Our target is a CesT family chaperone of the type III secretion system, from Gammaproteobacteria: MNAQFEYLVKQVLLAIGLELEPTPEGLYIMEVDGKLDIYLSCHEEKWVLLYCELGEVNDESKILAATNLFGKEWPAHIIGQYEEKIIFWSQHCLDSLTPVELKSWLERFIQDAEGQLSELLAFDIGE

Our starting binder is an antibody Fv: VH: QVQLQESGAELMKPGASVKLSCKTSGYNFTSSKIEWLKQRPGHGLEWVGEIFPGTGITKYNEKFKGRATFTADTSSNMAYMQLSSLTTEDSAIYYCARGSISRLRGLKYWGQGTSVTVSS VL: DIVMTQSPSSLSVSAGEKVTLSCKSSQSLSDDLPPLSYLAWYQQKPGQAPKLLIYGASVRASGVPDRFTGSGSGTDFTLTISSVQAEDLAVYYCQNRKYYPYTFGAGTKLELK

The two are predicted to dock like this:
């Protein structure tokens, strides 16, 4: 696992008072309110990734566009599809990311993910 | 604290229908799946299917499709499984369990199980 | 349907021994998002519902003792108990969590000599 990434995550976990070990694959898994699993990982020694599943695509599922387009907050939070999964995700360069920024980004990502989940549930009920 | 409380034992005749209940508490019923499982002595565990109470969307193991029906009542936080055209092969313990949005997590929260006995 | 094959079907051990239980799937349970295998392990004692031990092939569920270790990927999975204790006597099931229906193995019964 990348040493800078591990340092950043350790600093954030200390700041929020959470004890968490990564998987052998280097993935951090954070459970939020028993609803969502937030994944945090490092890709190609360059990128910090935040992502979670919001549900599965079926005959009546819809894919939503990014919530953070053009002049909104950085990094952008994007809704996409991977196979049958609806994925909410975001990325940031490792080299320019500080522990304070990662903590703020993580908190906003969780808030936005919960908002997107609520929107998907409301839409599926036929609001 | 998350709890799933299942209905009591059922004694049934072949050809009848049974409706099992699963009362949930301690979490948001509409935002998590309910999975149903069957366990016969000597046959291990079988996944019967799932319902997402927030949308009413169901998925069934093809082995039970057409005979099993899942419903949910969001006003009482109750999930139900109805199984029709019962045979002695349906004699088993049936569990409800709380699933996560992600299938990766498996099933952490289980009901205590409901015994169904089908005999002539 | 994914066929889950567990071995051995039963195992008799002395307290304190290390045990290894095998689970094989008929298709790969690996995925890229997250980069884990969709495999769960459960422990079931008589008269009780199953208890989740491991998810993602290798991630211990909260409250599960450190002596339980899940490993493997793709189609070959292992549950290891580093030092068996009396309370570990149970049937252990693996479950496919990647493809509907979420099939289980037939179980491995662990007994104490």
């Amino acid at each position: 696992m990348n040493a800078q990434f591990e340092y950043l995550v350790k600093q954030v976990l200390l700041a929020i008072g959470l004890e968490l070990e990564p998987t052998p694959e280097g993935l951090y898994i954070m459970e939020v309110d028993g609803k969502l699993d937030i994944y945090l990982s490092c890709h190609e020694e360059k990128w910090v990734l935040l992502y979670c599943e919001l549900g599965e695509v079926n005959d009546e599922s819809k894919i939503l566009a990014a919530t953070n387009l053009f002049g909104k907050e950085w990094p952008a939070h994007i809704i996409g599809q991977y196979e049958e999964k609806i994925i909410f995700w975001s990325q940031h360069c490792l080299d320019s990311l500080t522990p304070v920024e990662l903590k703020s980004w993580l908190e906003r990502f969780i808030q936005d993910a919960e908002g997107q989940l609520s929107e998907l549930l409301a839409f599926d009920i036929g609001e | 604290q998350v709890q799933l409380q299942e209905s009591g034992a059922e004694l049934m005749k072949p050809g009848a229908s049974v409706k099992l209940s699963c009362k949930t508490s301690g979490y948001n019923f509409t935002s998590s799946k309910i999975e149903w499982l069957k366990q016969r002595p000597g046959h291990g565990l079988e996944w019967v299917g799932e319902i997402f109470p927030g949308t009413g969307i169901t998925k069934y193991n093809e082995k039970f499709k057409g005979r099993a029906t899942f419903t949910a009542d969001t006003s009482s936080n109750m999930a139900y499984m109805q199984l029709s055209s019962l045979t002695t092969e349906d004699s088993a313990i049936y569990y409800c369990a709380r699933g996560s949005i992600s299938r990766l997590r498996g099933l952490k929260y289980w009901g205590q199980g409901t015994s169904v006995t089908v005999s002539s | 349907d994914i066929v889950m094959t567990q071995s051995p079907s039963s195992l008799s051990v002395s307290a304190g021994e290390k045990v290894t239980l095998s689970c094989k799937s008929s298709q790969s349970l690996s995925d890229d998002l997250p980069p884990l295998s969709y495999l769960a392990w459960y422990q079931q004692k008589p008269g009780q519902a199953p208890k989740l031990l491991i998810y993602g092939a290798s991630v211990r569920a909260s409250g599960v003792p450190d002596r339980f270790t899940g490993s493997g990927s793709g189609t070959d999975f292992t549950l290891t108990i580093s030092s068996v204790q009396a309370e570990d006597l149970a049937v252990y099931y693996c479950q496919n969590r990647k493809y509907y229906p979420y099939t289980f193995g037939a179980g491995t019964k662990l007994e104490l000599k």

Every structure and every effect on binding here is computed, and none is measured. Numbering runs sequentially along each chain. I call antibody residues heavy or light, and all others belong to the target.

The site spreads over strands, their loops and a stretch of helix, and it is rich in acids. In CDR-H3, heavy R103 pairs with E56 and E84, heavy R105 pairs with E31 and D37, and heavy I101 rests on L54 and L117. CDR-H2 reaches the helix at L121 and D124, while CDR-L1 lies across L27, Y39, Y51 and Y82.

We begin in CDR-L1 with light P35H+L36P, and the predicted verdict is destabilizing for binding. Light H35 lies against Y39 and Y51, where the proline only grazed the surface. Light P36 keeps L27 but trades T23 for I29, and light L33 loses its backbone hydrogen bond to K85. Moving a proline may distort the loop, though we cannot separate the two mutations. We keep the starting design.

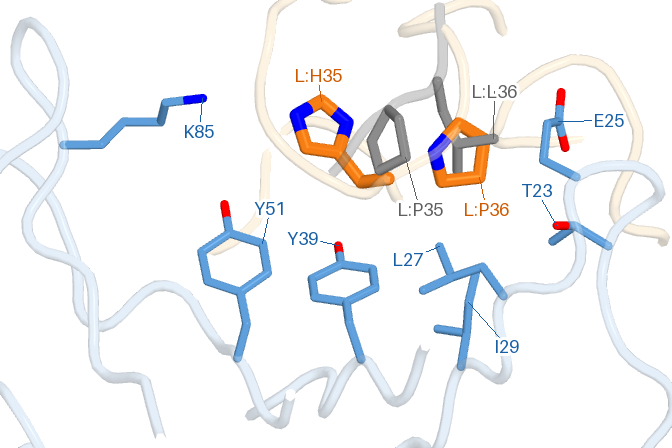
Light P35H+L36P near T23, L27, I29, Y39 and Y51, with old side chains in gray, new ones in orange and target residues in blue. These views use one predicted model apiece and draw its polar contacts as dashes; the text follows the consensus of the predictions, so the two can differ.

According to the prediction, the heavy N28D+S31A+S100R variant binds better than the running best. In CDR-H1, heavy D28 forms a salt bridge with K35 where the asparagine had no lasting contact, and heavy A31 settles against the same lysine. In CDR-H3, heavy R100 replaces a glancing serine and pairs with E31 and D37, taking E31 over from heavy R105. Matching charges probably help, although no single mutation can claim the gain. All three carry forward.

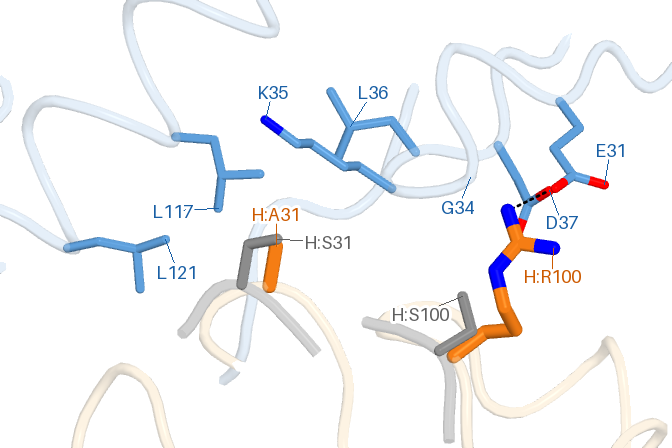
Heavy S31A+S100R with E31, K35 and D37.

For heavy T30R, the modelled result is a neutral change. This CDR-H1 position only brushes L121 with either side chain, so the added charge finds no partner. We keep the threonine.

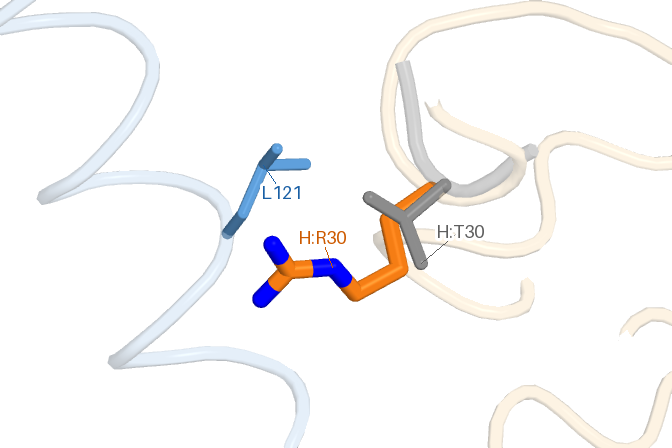
Heavy T30R beside L121.

Next comes heavy D28Y + light Y55K, predicted to be strongly destabilizing for binding. Heavy Y28 still touches K35 but cannot form the salt bridge. In the framework, light K55 gives up the tyrosine's faint contact with I29, and elsewhere heavy R100 loses its bridge to D37. The broken charge pairs are a plausible cause, but either mutation could contribute, and neither is kept.

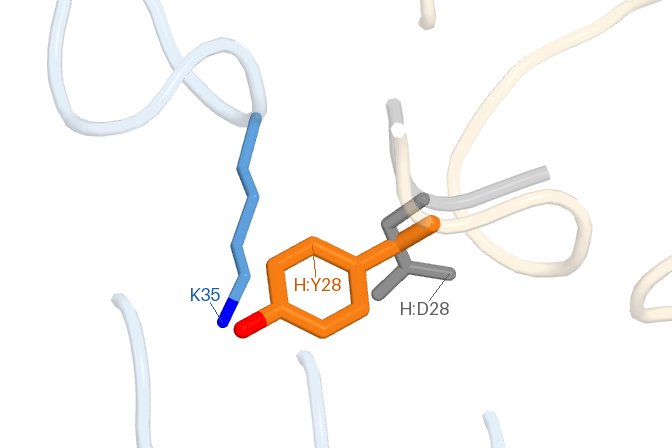
Heavy D28Y beside K35.

The heavy S102Y variant is expected to bind far worse than the running best. This CDR-H3 serine hydrogen bonds to Y39, whereas the tyrosine lies against L36, D37 and E53 and bonds to the backbone of E53. Meanwhile, heavy R100 loses its salt bridge to D37, and heavy K59 its bridge to E56. The ring seems to win its contacts by unsettling others, so the serine stays.

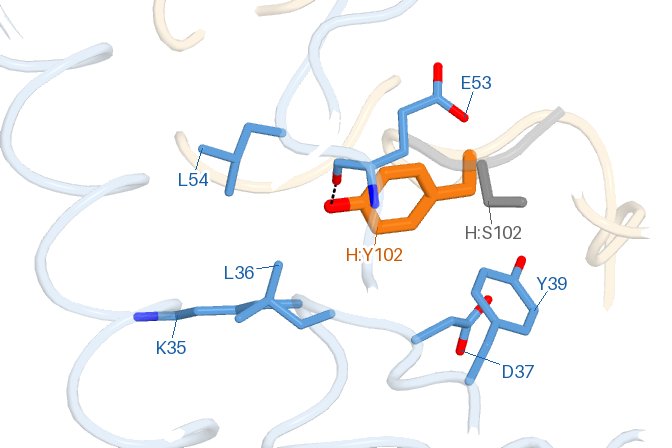
Heavy S102Y among L36, D37, Y39 and E53.

For heavy K59Y+I101R, the prediction is a large setback. In CDR-H2, heavy Y59 gives up the salt bridge to E56 and finds nothing in return. Heavy R101 keeps L117 and bonds to the backbone of L54, but lacks the isoleucine's packing against E53 and L54. Removing a paired charge and placing a new one beside leucines could both be costly. We leave both behind.

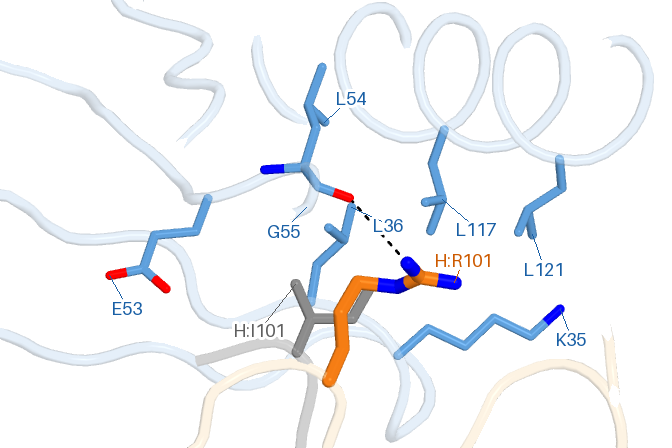
Heavy I101R with E53, L54 and L117.

With heavy I57N, the computed verdict is neutral for binding. Both side chains merely skim N58 from CDR-H2, and the amide picks up no hydrogen bond. The running best stands.

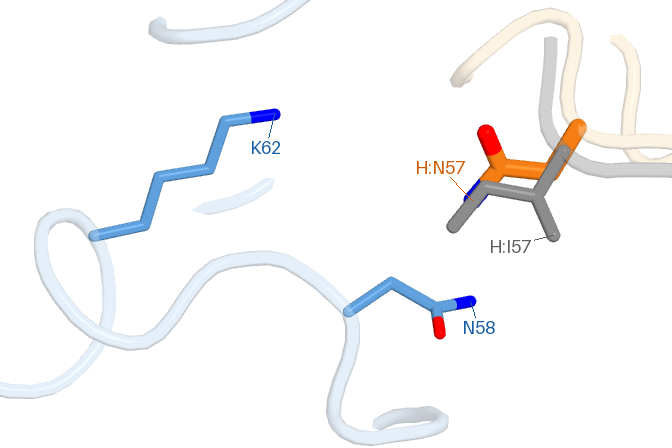
Heavy I57N near N58 and K62.

In the prediction, heavy I101V+S102Y + light D32N binds far worse than the running best. The shorter heavy V101 loses hold of E53, L54 and L117, while heavy Y102 again swaps the bond to Y39 for one to the backbone of E53. Light N32 gains a hydrogen bond to Y82, but heavy R98 loses its bond to G34. The tyrosine was very costly alone, so we cannot judge its companions. None carries forward.

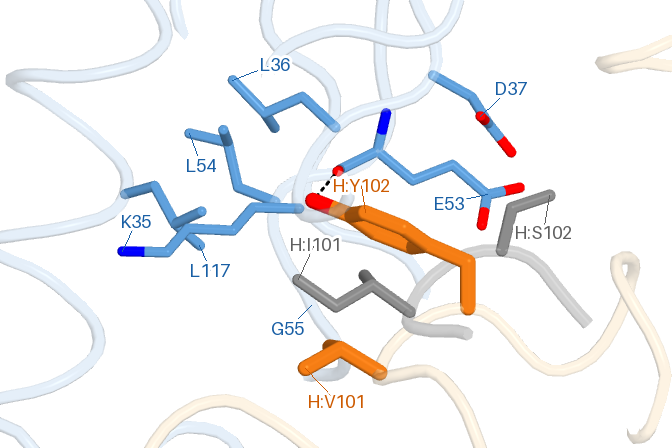
Heavy I101V+S102Y with L36, E53, L54 and L117.

Heavy G54M+R100H+L104F amounts to a predicted setback. Heavy M54 reaches L117, L120 and L121 on the helix, which the glycine hardly met, and heavy F104 adds I29 to the leucine's contact with Y39. However, heavy H100 offers a hydrogen bond to E31 in place of salt bridges to E31 and D37, and heavy F52 comes off L121. The extra hydrophobic contact apparently fails to cover those losses, and the variant is dropped.

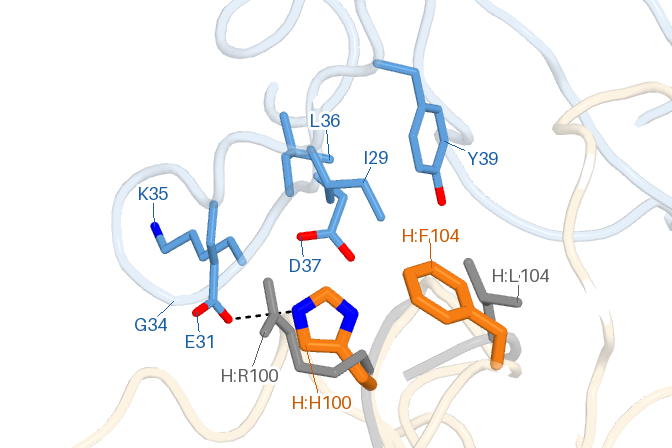
Heavy R100H+L104F with I29, E31, D37 and Y39.

Back in CDR-L1, light L33F is modelled as neutral for binding. Like the leucine, the phenylalanine sits against Y51 and Y82 and bonds through its backbone to K85. The ring adds no new partner, and we retain leucine.

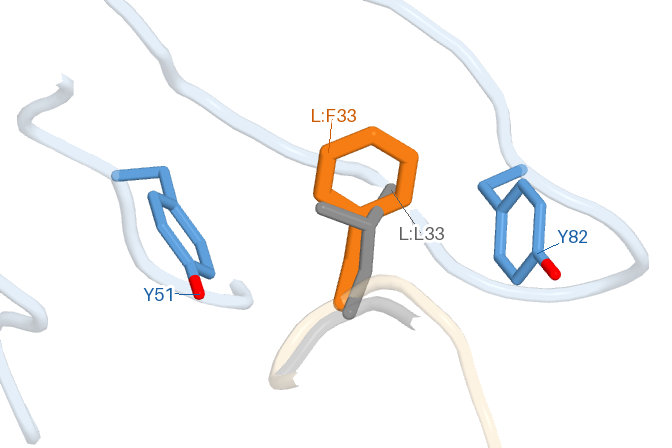
Light L33F beside Y51 and Y82.

The light Y38F variant is predicted to bind about as well as the running best. Removing the hydroxyl removes a hydrogen bond to K85, which suggests that this bond contributes little. The tyrosine remains.

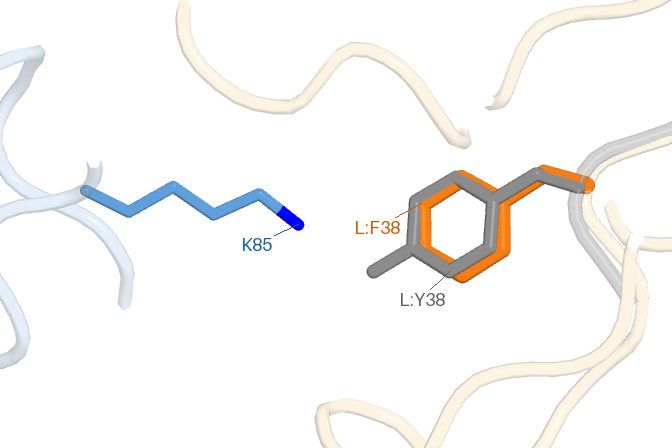
Light Y38F beside K85.

For heavy G54W, the computed result is a setback. Where glycine skirted the helix, tryptophan leans on L121 and bonds to its backbone. Contacts shift elsewhere, and heavy K59 loses its bridge to E56, as it did in the methionine variant. Bulk here may change how the antibody sits, so we keep glycine.

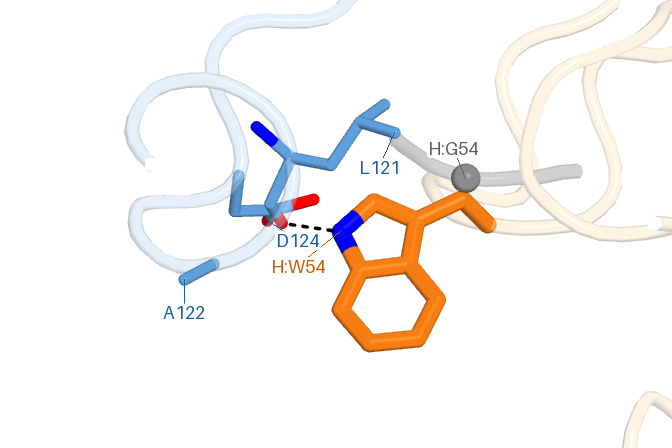
Heavy G54W with L121, A122 and D124.

Now take heavy I57M, where the predicted verdict is neutral. Methionine lies against E56 and N58, while isoleucine only brushed N58. Closer contact with these polar residues brings no evident benefit, and the mutation is not kept.

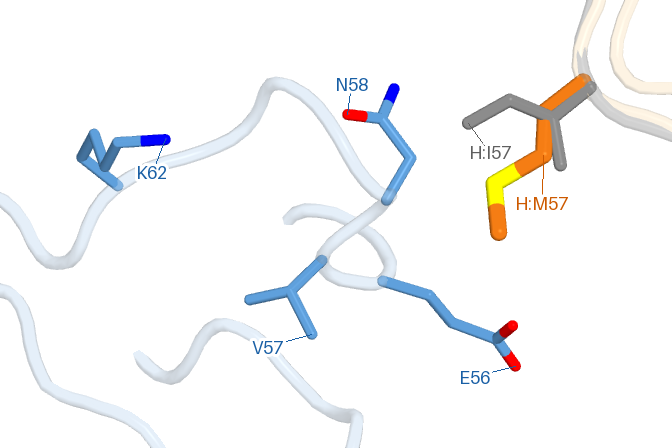
Heavy I57M near E56 and N58.

According to the prediction, heavy R100H+S102I+L104A binds far worse than the running best. Heavy H100 loses the arginine's salt bridges, heavy I102 exchanges the bond to Y39 for contact with the acids D37 and E53, and heavy A104 no longer reaches Y39. Heavy R105 recovers E31, but that seems too little with so much of CDR-H3 changed. We discard all three.

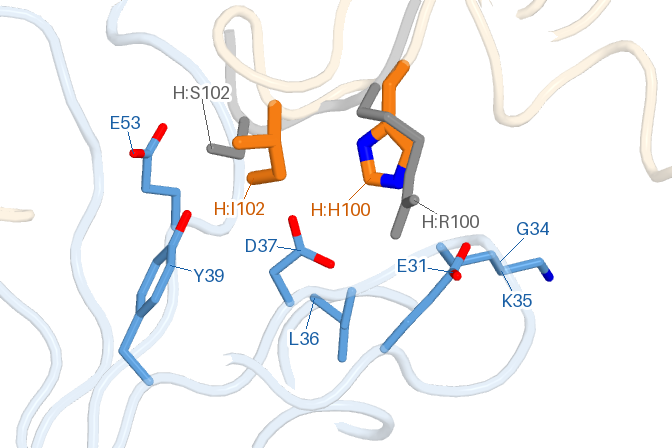
Heavy R100H+S102I with E31, D37, Y39 and E53.

Light L36I comes out as a predicted improvement. The leucine touched T23, E25 and L27, and the isoleucine keeps T23 and L27. Farther away, heavy F52 gains G55 and heavy I57 gains E56, while heavy K59 and heavy R103 lose their bridges to E56. The local contacts do not explain the gain, though branching nearer the backbone may adjust the fit. This becomes the running best.

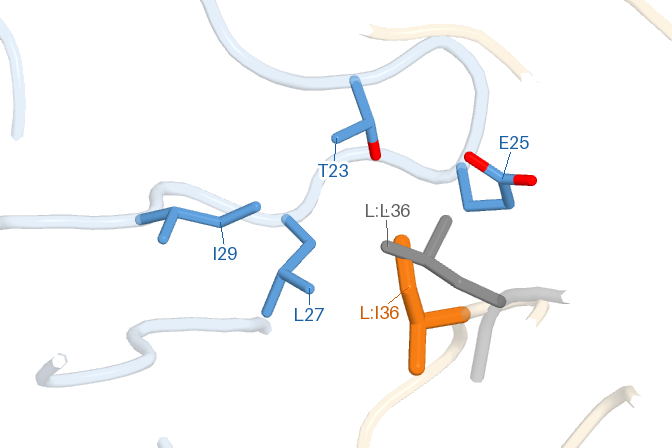
Light L36I with T23, E25 and L27.

For heavy R105I + light S37N, the modelled verdict is stabilizing for binding. Heavy I105 still touches D37 without the salt bridge, and heavy R100 now lies against that acid as well as pairing with it. Light N37 hydrogen bonds to E25, which the serine scarcely reached. Perhaps one arginine is enough at D37 and the new bond helps, but neither mutation is tested alone. Both carry forward.

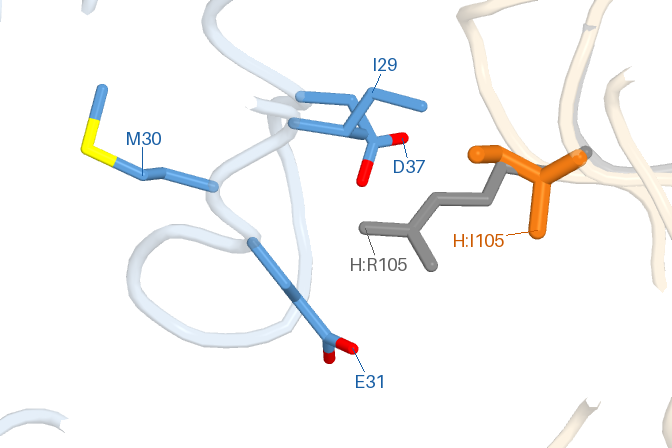
Heavy R105I with I29, E31 and D37.

The light I36L+N37D+Y99G variant is expected to bind worse than the running best. Light I36, by now resting on Y39, gives way to a leucine on T23 and L27. Light D37 loses the hydrogen bond to E25, plausibly because the two acids repel. In CDR-L3, light G99 removes a ring that only grazed E83. The cost may be shared, and we keep none of them.

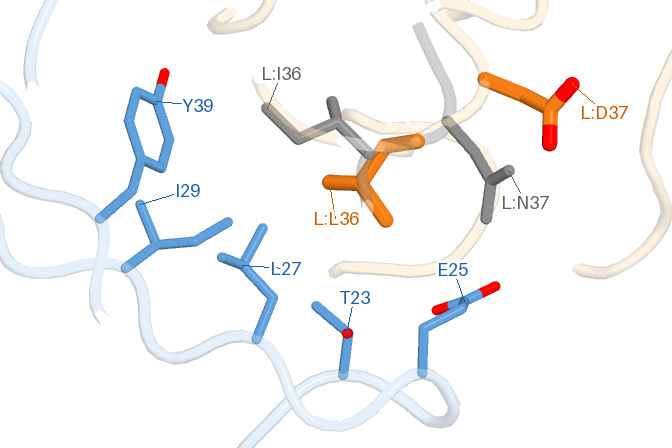
Light I36L+N37D with T23, E25, L27 and Y39.

The best design overall carries heavy N28D+S31A+S100R+R105I and light L36I+S37N. It is predicted to bind far better than the start, with a confidently modelled interface, and its sequence is: VH: QVQLQESGAELMKPGASVKLSCKTSGYDFTASKIEWLKQRPGHGLEWVGEIFPGTGITKYNEKFKGRATFTADTSSNMAYMQLSSLTTEDSAIYYCARGRISRLIGLKYWGQGTSVTVSS VL: DIVMTQSPSSLSVSAGEKVTLSCKSSQSLSDDLPPINYLAWYQQKPGQAPKLLIYGASVRASGVPDRFTGSGSGTDFTLTISSVQAEDLAVYYCQNRKYYPYTFGAGTKLELK

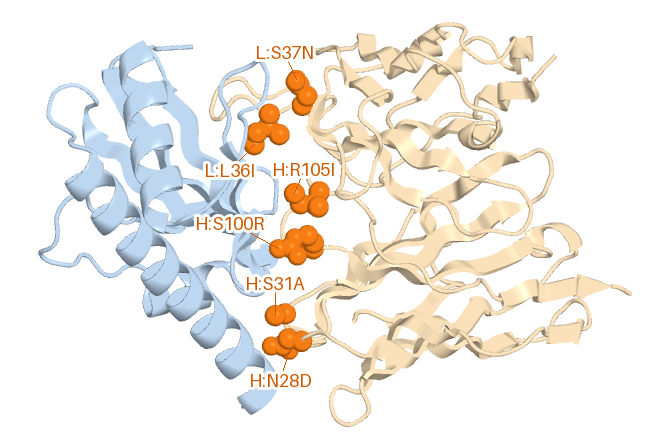
The whole final complex, with the target in pale blue, the antibody in pale orange and side chains that differ from the start as orange spheres.

So what does this target want? The predictions favor matched charges around E31, K35 and D37: an aspartate at heavy 28 and an arginine at heavy 100, which arrive together with an alanine at heavy 31. They favor keeping hydrophobic heavy I101 on L54 and L117, heavy L104 on I29 and Y39, and the small, polar heavy S102 bonded to Y39. With heavy R100 present, heavy 105 need not be charged. In CDR-L1, they prefer isoleucine to leucine at light 36, and the best design offers E25 a neutral hydrogen bond donor from light 37.

The mutations tried at heavy 30, heavy 57, light 33 and light 38 make little predicted difference. The clearest things to avoid are large aromatic side chains at heavy 54 and heavy 102. Combined mutations also argue, less directly, against removing the charges at heavy 28, 59 and 100, moving the proline at light 35, or placing an acid beside E25.